# Side-chain swaps in a minibinder against Faecalibacillus flavodoxin

Target, flavodoxin from Faecalibacillus (possibly one domain of it): MLIYFSQTGNTQLLAQAIKKNVENSDIIYVGFWTDKGNASKEALDYLKTLHHQKIFLFGTAGFGKSDNYFKKIIDKVKESIDESNEVIGSFMCQGKMPETVLQRYLKLKEGNHAPDNINLLIDNYYEALKHPNNDDIENLKKAIA

Starting minibinder, 63 residues: QRRFRGASAMERFEALMEYMFKPGFMEYEEFMFLMEQAGFSEEEMDRLEAQYERMLEEAEKAQ

Computed backbone of the complex, before any changes:
């Protein structure tokens, strides 16, 4: 079974790519977007209703180039999953951030003297625009196989 | 070298967080990204994350 929670289409793109592979599975594939280091409230509320299931988690975040940060997000989401369930796997990739995030960074850059750290955030915004991509989809398909 | 300067680096990052955290400019994801870019150890990241959580809680109570 496939269910996903998507704000701006990033997680929807991943879910659509795997739909035919997983829609008839007894595994519950739960897709989420990341809000403040966790899944959205709607995704967490859904996960809290699950009992005695096999669950695969997949998600998107605007930040995260390392497995460490992605692992922290997955660990946080698992806190909303009852112990009767088995989380059999997970996948995370970057996803596009709204233009309003860039506009906030540009405004901060105009009004302060912290160019190196603001430039790192701006660079990440543009890197995130490249995701989810075909490599992300291929890696997700490998993780569910 | 790859890991920089230890406690003085921590103090400079903490000062930067207070500057950027003014009225909630720094989101959790931005904080985590900047700590990773600074190259803090896992133990240092855990310490800074706990400090961020306390600062966020204090900011929310002040509103």
């Amino acid at each position: 079974m496939l269910i996903y929670f998507s704000q701006t289409g990033n997680t929807q793109l991943l879910a659509q790519a795997i739909k035919k592979n997983v829609e008839n599975s007894d595994i519950i594939y739960v897709g989420f977007w990341t809000d403040k280091g966790n899944a959205s409230k709607e995704a967490l509320d859904y996960l809290k209703t699950l009992h005695h299931q096999k669950i695969f988690l997949f998600g998107t975040a605007g930040f995260g180039k390392s497995d460490n940060y992605f692992k922290k997000i997955i660990d946080k989401v698992k806190e909303s999953i009852d112990e009767s369930n088995e989380v059999i796997g997970s996948f995370m990739c970057q996803g596009k951030m709204p233009e309003t995030v860039l506009q906030r960074y540009l405004k901060l850059k105009e009004g302060n003297h912290a160019p190196d750290n603001i430039n790192l955030l701006i660079d990440n915004y543009y890197e995130a625009l490249k995701h989810p991509n075909n490599d992300d989809i291929e890696n997700l398909k490998k993780a569910i196989a | 070298q790859r890991r920089f300067r230890g406690a003085s680096a921590m103090e400079r990052f903490e000062a930067l967080m207070e500057y950027m955290f003014k009225p909630g400019f720094m989101e959790y994801e931005e904080f985590m990204f900047l700590m990773e870019q600074a190259g803090f150890s896992e133990e240092e990241m855990d310490r800074l994350e706990a400090q961020y959580e306390r600062m966020l809680e204090e900011a929310e109570k002040a509103q």

The site on the target included a hydrophobic patch formed by Phe63, Tyr105, Leu120 and Leu121. On one side lay the Asp35–Gly37 loop, Ser66, Tyr69 and Lys72, and on the other lay Arg104, Leu108 and the Asn112–Pro115 loop. The starting binder met this surface mainly through its second helix. All structures and binding changes described here came from computational assessment of predicted interfaces, and none was measured.

## The Arg104 and Leu108 flank

The first mutant, p.Phe25His, altered a binder loop residue whose ring rested on target Leu108 and whose backbone hydrogen-bonded to target Arg104. Predicted affinity increased greatly over the starting design, and the mutant became the running best. His25 kept the backbone bond but left Leu108. On the binder's first helix, Tyr19 gained a hydrogen bond to the Leu108 backbone and contact with target Ala114, while Leu16 reached target Pro115. The smaller, more polar ring may have let that helix settle against the target.

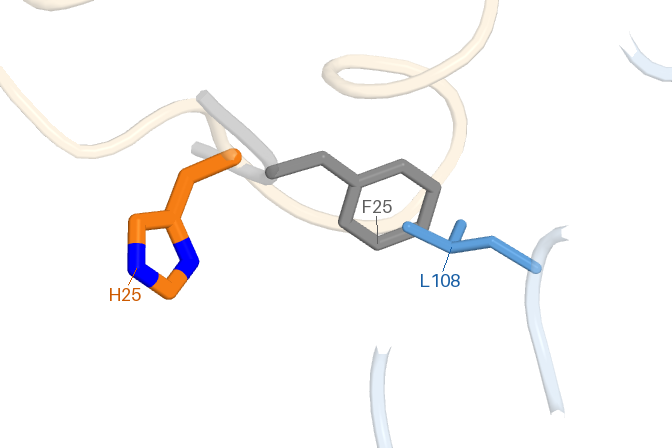
The p.Phe25His swap beside target Leu108, with the old side chain in gray, the new one in orange and the target residue in blue. These views use one predicted model apiece and draw its polar contacts as dashes; the discussion ignores those that don't recur across predictions.

In p.Met20Glu, an acid replaced a first-helix methionine that lay against target Leu108 and Leu121. The swap was predicted to destabilize the complex and was dropped. Glu20 only grazed target Asn112, Ala114, Asp116 and Asn117, and the binder shifted, losing the hydrogen bond from its Tyr19. A carboxylate was probably a poor substitute for a flexible, nonpolar chain between leucines.

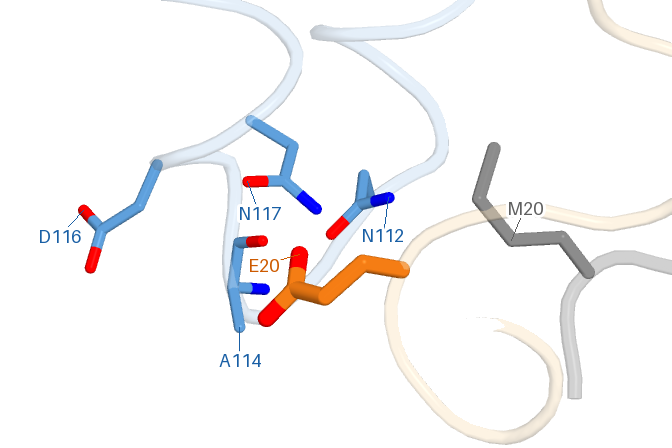
The p.Met20Glu swap with target Asn112, Ala114, Asp116 and Asn117, the old binder superimposed on the new pose.

## The Phe63 patch and its neighboring loop

The mutant p.Tyr28Gln + p.Phe33Trp changed the binder's second helix, where Tyr28 had touched target Lys36 and Gly37, and Phe33 had sat among target Phe63, Leu120, Leu121 and Asn124. Its predicted effect was negative, leaving the running best in place. In a shifted pose, Gln28 found no lasting partner, whereas Trp33 kept its predecessor's neighbors and hydrogen-bonded to the backbone of target Gly64. Either the missing tyrosine ring or the bulk of tryptophan could have been responsible.

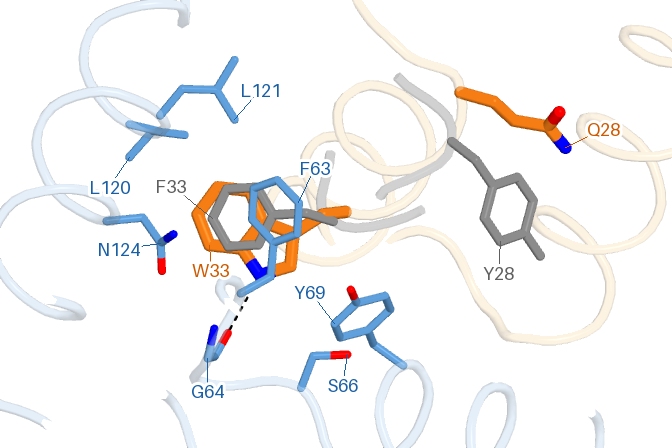
The p.Tyr28Gln + p.Phe33Trp swaps with target residues including Phe63, Gly64, Leu120, Leu121 and Asn124.

Next came p.Glu29Trp + p.Glu36Val on the same helix. Binder Glu29 had contacted target Lys36 and Phe63 and hydrogen-bonded to the Lys36 backbone, close to the like charge of Asp35; binder Glu36 had hydrogen-bonded to target Ser66. The mutant was predicted to bind more weakly and was set aside. Trp29 turned toward target Gly62, Met97 and Tyr105, and Val36 touched Ser66 without bonding to it. The new packing apparently did not repay the lost polar interactions, though the two swaps were not separated.

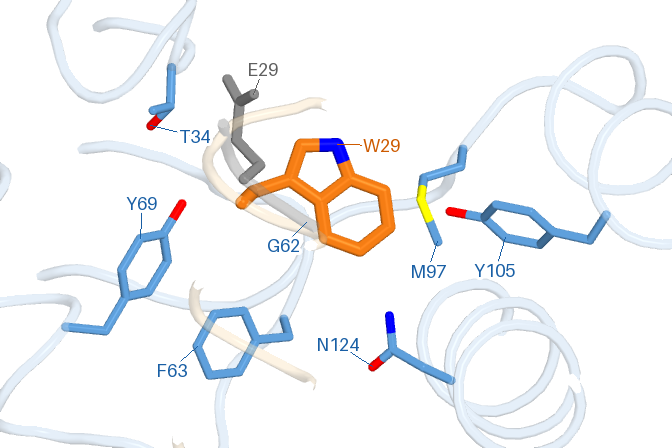
The p.Glu29Trp swap with target residues including Gly62, Phe63, Met97 and Tyr105.

Near the binder's N terminus, p.Phe4Tyr added a hydroxyl to a ring that had no consistent contact with the target. Predicted affinity stayed about level, and the swap was not kept. Tyr4 also remained outside the interface, which probably left the hydroxyl nothing to contribute.

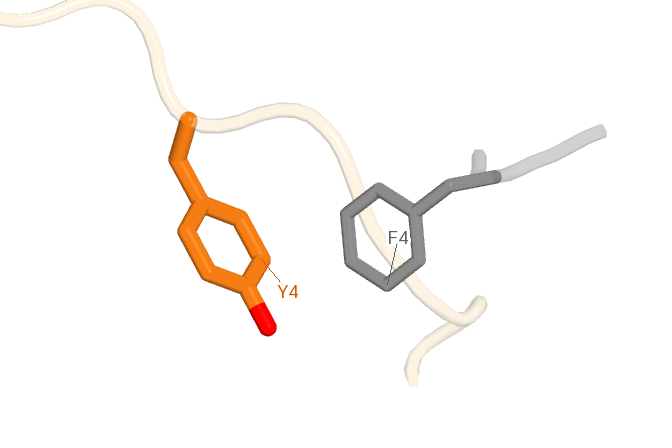
The p.Phe4Tyr swap, with the old binder superimposed on the new pose and no target residue near enough to draw.

The swap p.Glu30Arg reversed a charge on the second helix. Binder Glu30 had nestled against target Phe63, Tyr105 and Leu121, forming a salt bridge with Arg104 and a hydrogen bond with Tyr105. The predicted effect was strongly negative, so glutamate stayed. The mutant could not be placed reliably on the target, leaving its contacts unknown. A longer, positive side chain would plausibly both crowd the site and repel Arg104.

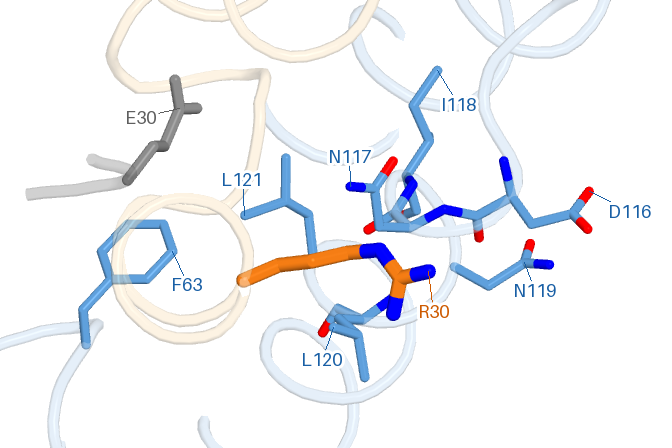
The p.Glu30Arg mutant superimposed on the earlier design's pose, with target Phe63 and Asp116 through Leu121.

With p.Glu29Asp, the binder acid that touched target Lys36 and Phe63 and bonded to the Lys36 backbone became one methylene shorter. This was predicted to stabilize the complex, and Asp29 joined His25 in the running best. It retained the Phe63 contact and hydrogen-bonded to target Tyr69 and the Gly37 backbone. The shorter chain likely positioned its carboxylate better among these donors, an arrangement that the earlier tryptophan could not offer.

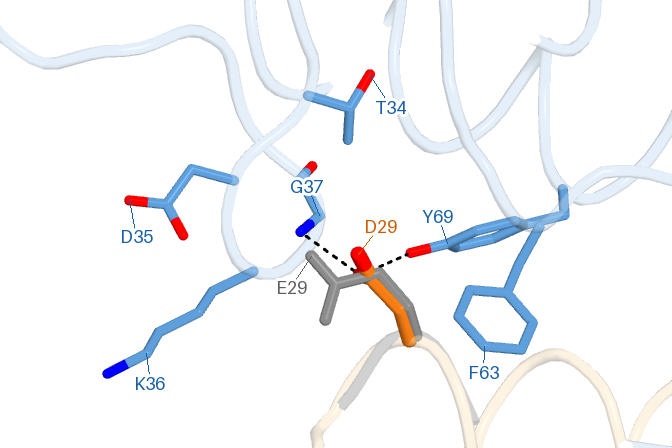
The p.Glu29Asp swap with target Thr34 through Gly37, Phe63 and Tyr69.

## The Asn112 loop and the interface rim

The mutant p.Pro23Tyr + p.Glu53Tyr replaced residues on the binder's first and third helices, neither of which regularly touched the target. It was predicted to bind more tightly, and both swaps were carried forward. Tyr23 reached target Asn112, while Tyr53 stayed clear of the interface. Binder Tyr19 also met Asn112, binder Leu16 took over from it against target Ile118, and binder Arg12 gained a backbone hydrogen bond to target Asn117. These changes suggested a better-seated first helix, but neither swap was tested alone.

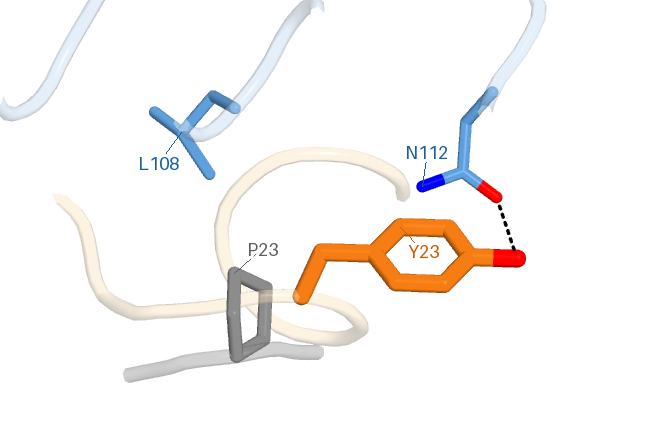
The p.Pro23Tyr swap with target Leu108 and Asn112.

In p.Tyr19Trp + p.Gly24Ser, both binder positions faced target Leu108. Tyr19 had bonded to its backbone and lain along the target's Asn112–Pro115 loop, while Gly24 had only brushed the leucine. The predicted effect was roughly neutral, and the running best stood. Trp19 kept the backbone bond, and Ser24 touched Leu108 and hydrogen-bonded to target Arg104, but binder positions 19 and 23 both lost Asn112. Gains and losses may have cancelled.

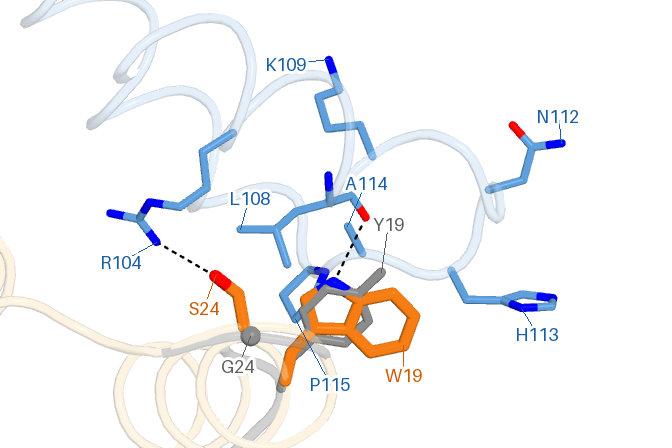
The p.Tyr19Trp + p.Gly24Ser swaps with target Arg104, Leu108, Lys109 and Asn112 through Pro115.

The pair p.Tyr23Phe + p.Glu36Asp trimmed the binder tyrosine beside target Asn112 and the glutamate that by then formed a salt bridge with target Lys72. Predicted affinity hardly moved, and neither swap was adopted. Phe23 made only glancing contact with target Leu108, and Asp36 hydrogen-bonded to target Ser66. Neither the Asn112 contact nor the salt bridge therefore seemed essential.

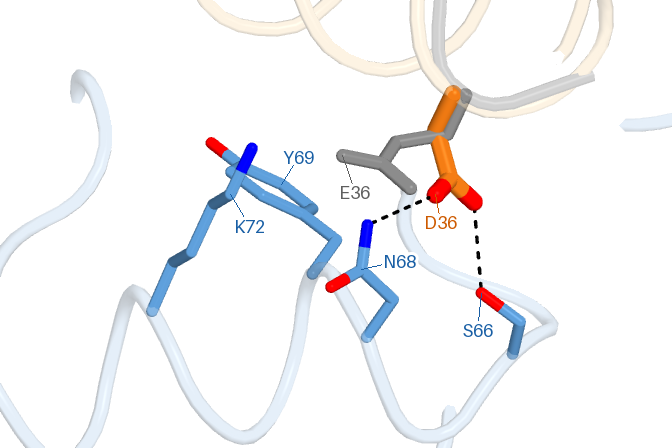
The p.Glu36Asp swap with target Ser66, Asn68, Tyr69 and Lys72.

## The hydrophobic patch, Arg104 and the periphery

The mutant p.His25Tyr + p.Phe33Leu changed the binder histidine that lay against target Arg104 and the ring surrounded by target Phe63, Leu120, Leu121 and Asn124. Predicted affinity decreased, and the mutant was discarded. Tyr25 kept the backbone bond to Arg104 and added further hydrogen bonding to it. Leu33 no longer reached either target leucine, a possible source of the decline.

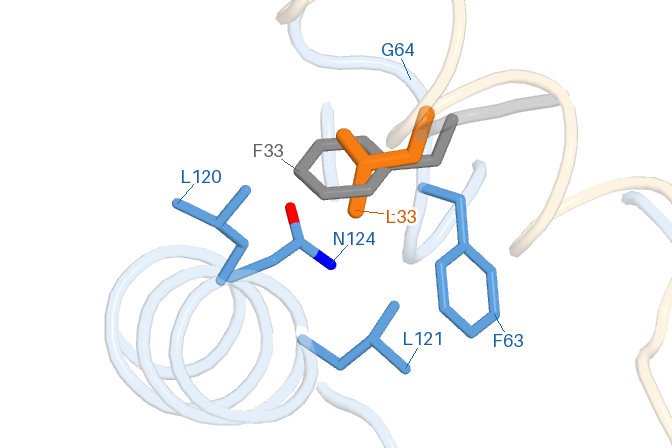
The p.Phe33Leu swap of the double mutant with target Phe63, Gly64, Leu120, Leu121 and Asn124.

Made alone, p.Phe33Leu removed the same ring from the hydrophobic patch while leaving binder His25 intact. It too was predicted to destabilize the complex and was not retained. Contact with target Leu120 and Leu121 again vanished, and binder Tyr19 and Tyr23 again withdrew from target Asn112. Leucine was thus sufficient for a predicted loss, probably because it was too small to span the patch.

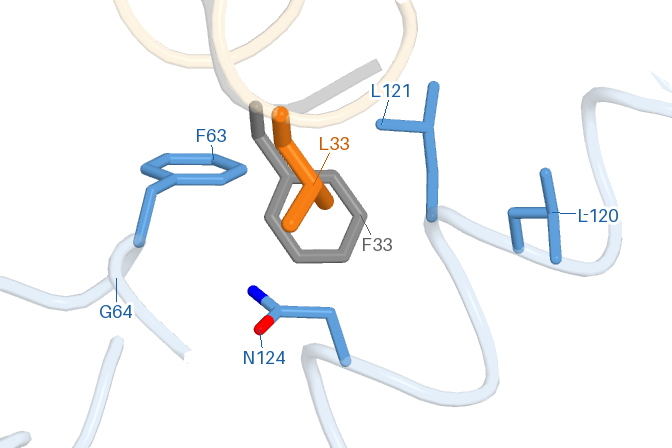
The single p.Phe33Leu swap with target Phe63, Gly64, Leu120, Leu121 and Asn124.

Two starting residues returned in p.Tyr23Pro + p.His25Phe, replacing the binder side chains that touched target Asn112 and Arg104, respectively. The mutant was predicted to bind far more weakly than the running best, which was kept. Pro23 scarcely reached target Leu108, and Phe25 had no stable contact. The binder moved, its Arg12 and Leu16 losing their hold on target Asn117. This agreed with the earlier predicted benefit of His25 alone, although proline may have added to the loss.

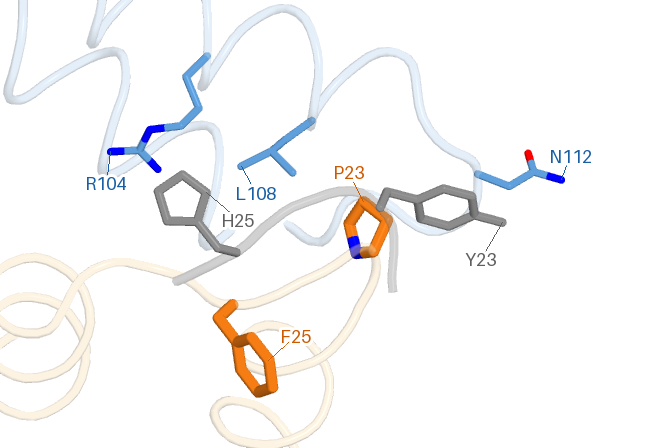
The p.Tyr23Pro + p.His25Phe swaps with target Arg104, Leu108 and Asn112.

The single swap p.Glu36Asp shortened the binder acid paired with target Lys72. The predicted stability of the complex was essentially unchanged, and Glu36 remained. Asp36 once more exchanged the salt bridge for a hydrogen bond to target Ser66, suggesting that these interactions were of similar value.

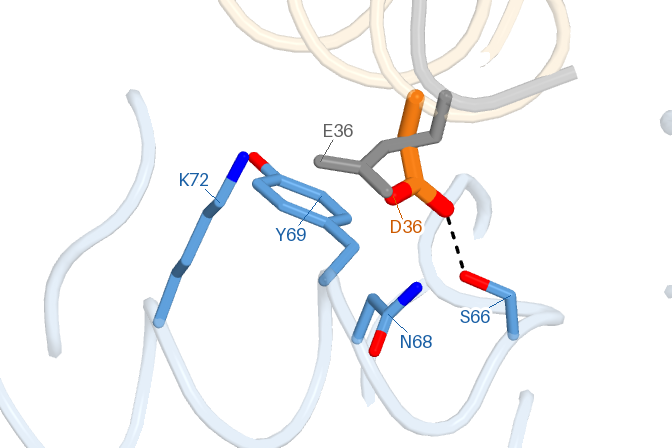
The single p.Glu36Asp swap with target Ser66, Asn68, Tyr69 and Lys72.

In p.Glu30Phe, an aromatic ring replaced the binder glutamate that bonded to target Arg104 and Tyr105 beside Phe63 and Leu121. Predicted affinity decreased sharply, and the swap was rejected. No dependable model of the bound mutant emerged. Despite the nonpolar neighbors, a rigid ring may have fitted badly, and it could not have reproduced the carboxylate's bonds.

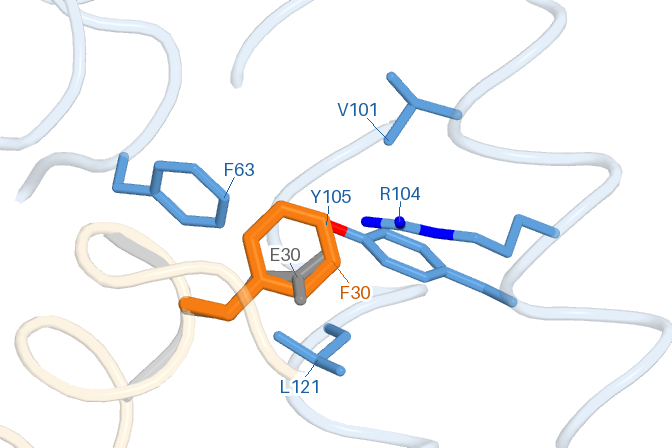
The p.Glu30Phe swap with target Phe63, Val101, Arg104, Tyr105 and Leu121.

The swap p.Glu30Ile put a branched aliphatic residue in place of the same partner of target Arg104 and Tyr105. Its predicted effect was negative, though less so than that of arginine or phenylalanine, and Glu30 was retained. Ile30 still touched target Phe63 and Leu121 but lost the salt bridge and hydrogen bond. A compact hydrophobic residue apparently fitted the space while doing only part of glutamate's job.

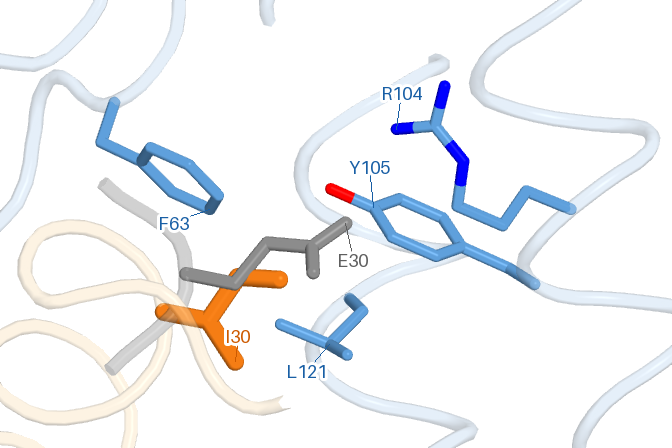
The p.Glu30Ile swap with target Phe63, Arg104, Tyr105 and Leu121.

The swap p.Phe4Tyr was repeated on the updated running best, in which binder Phe4 still lacked a regular target partner. The predicted effect was again about neutral, and phenylalanine stayed. Tyr4 formed no lasting contact, consistent with a position outside the binding surface.

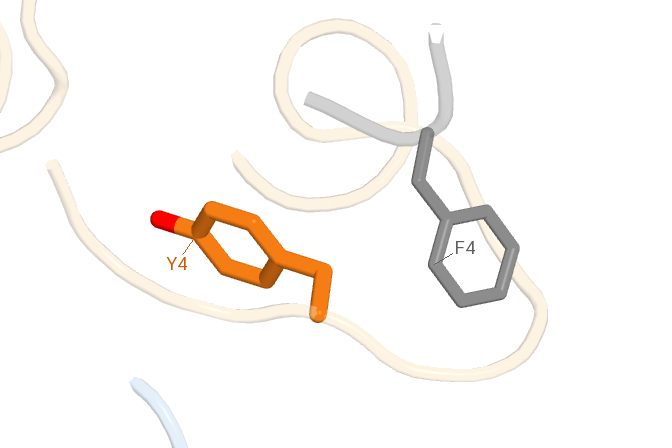
The repeated p.Phe4Tyr swap, with the old binder superimposed on the new pose and no target residue near enough to draw.

## The interface as a whole

The best design overall was p.Pro23Tyr + p.Phe25His + p.Glu29Asp + p.Glu53Tyr. It was predicted to bind far more tightly than the starting binder, and its interface was modelled with confidence.

Final sequence: QRRFRGASAMERFEALMEYMFKYGHMEYDEFMFLMEQAGFSEEEMDRLEAQYYRMLEEAEKAQ

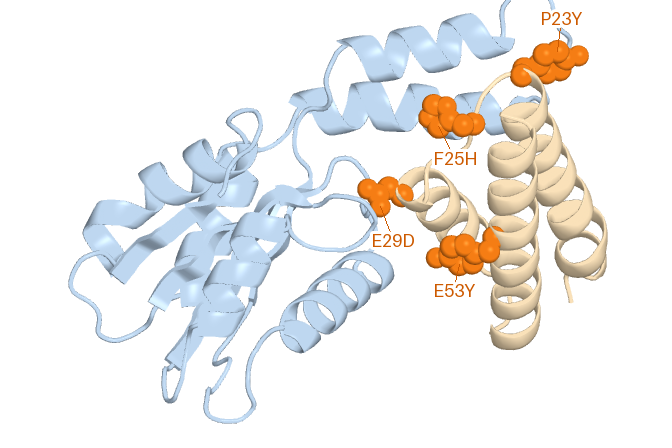
The final complex, with the target in pale blue, the binder in pale orange and side chains that differ from the start as orange spheres.

The predictions favored a second helix that combined hydrophobic coverage with well-placed acids. Binder position 30 called for glutamate to engage target Arg104 and Tyr105, and position 29 did best with aspartate facing target Tyr69 and the Gly37 backbone. At binder position 33, phenylalanine spanned target Phe63, Leu120 and Leu121. Beyond that helix, the predictions preferred histidine to phenylalanine at binder position 25 and nonpolar methionine to glutamate at position 20, with an aromatic residue at 19 lying along the target's Asn112–Pro115 loop. The tyrosines at binder positions 23 and 53 were supported only as a pair, while position 36 accepted either acid and position 4 either ring.

The binder swaps to avoid, by these predictions, were a positive or hydrophobic residue at 30, leucine at 33, an acid at 20 and a return to phenylalanine at 25. Tryptophan at 29 or 33 was also disfavored, although each was tried only alongside another swap.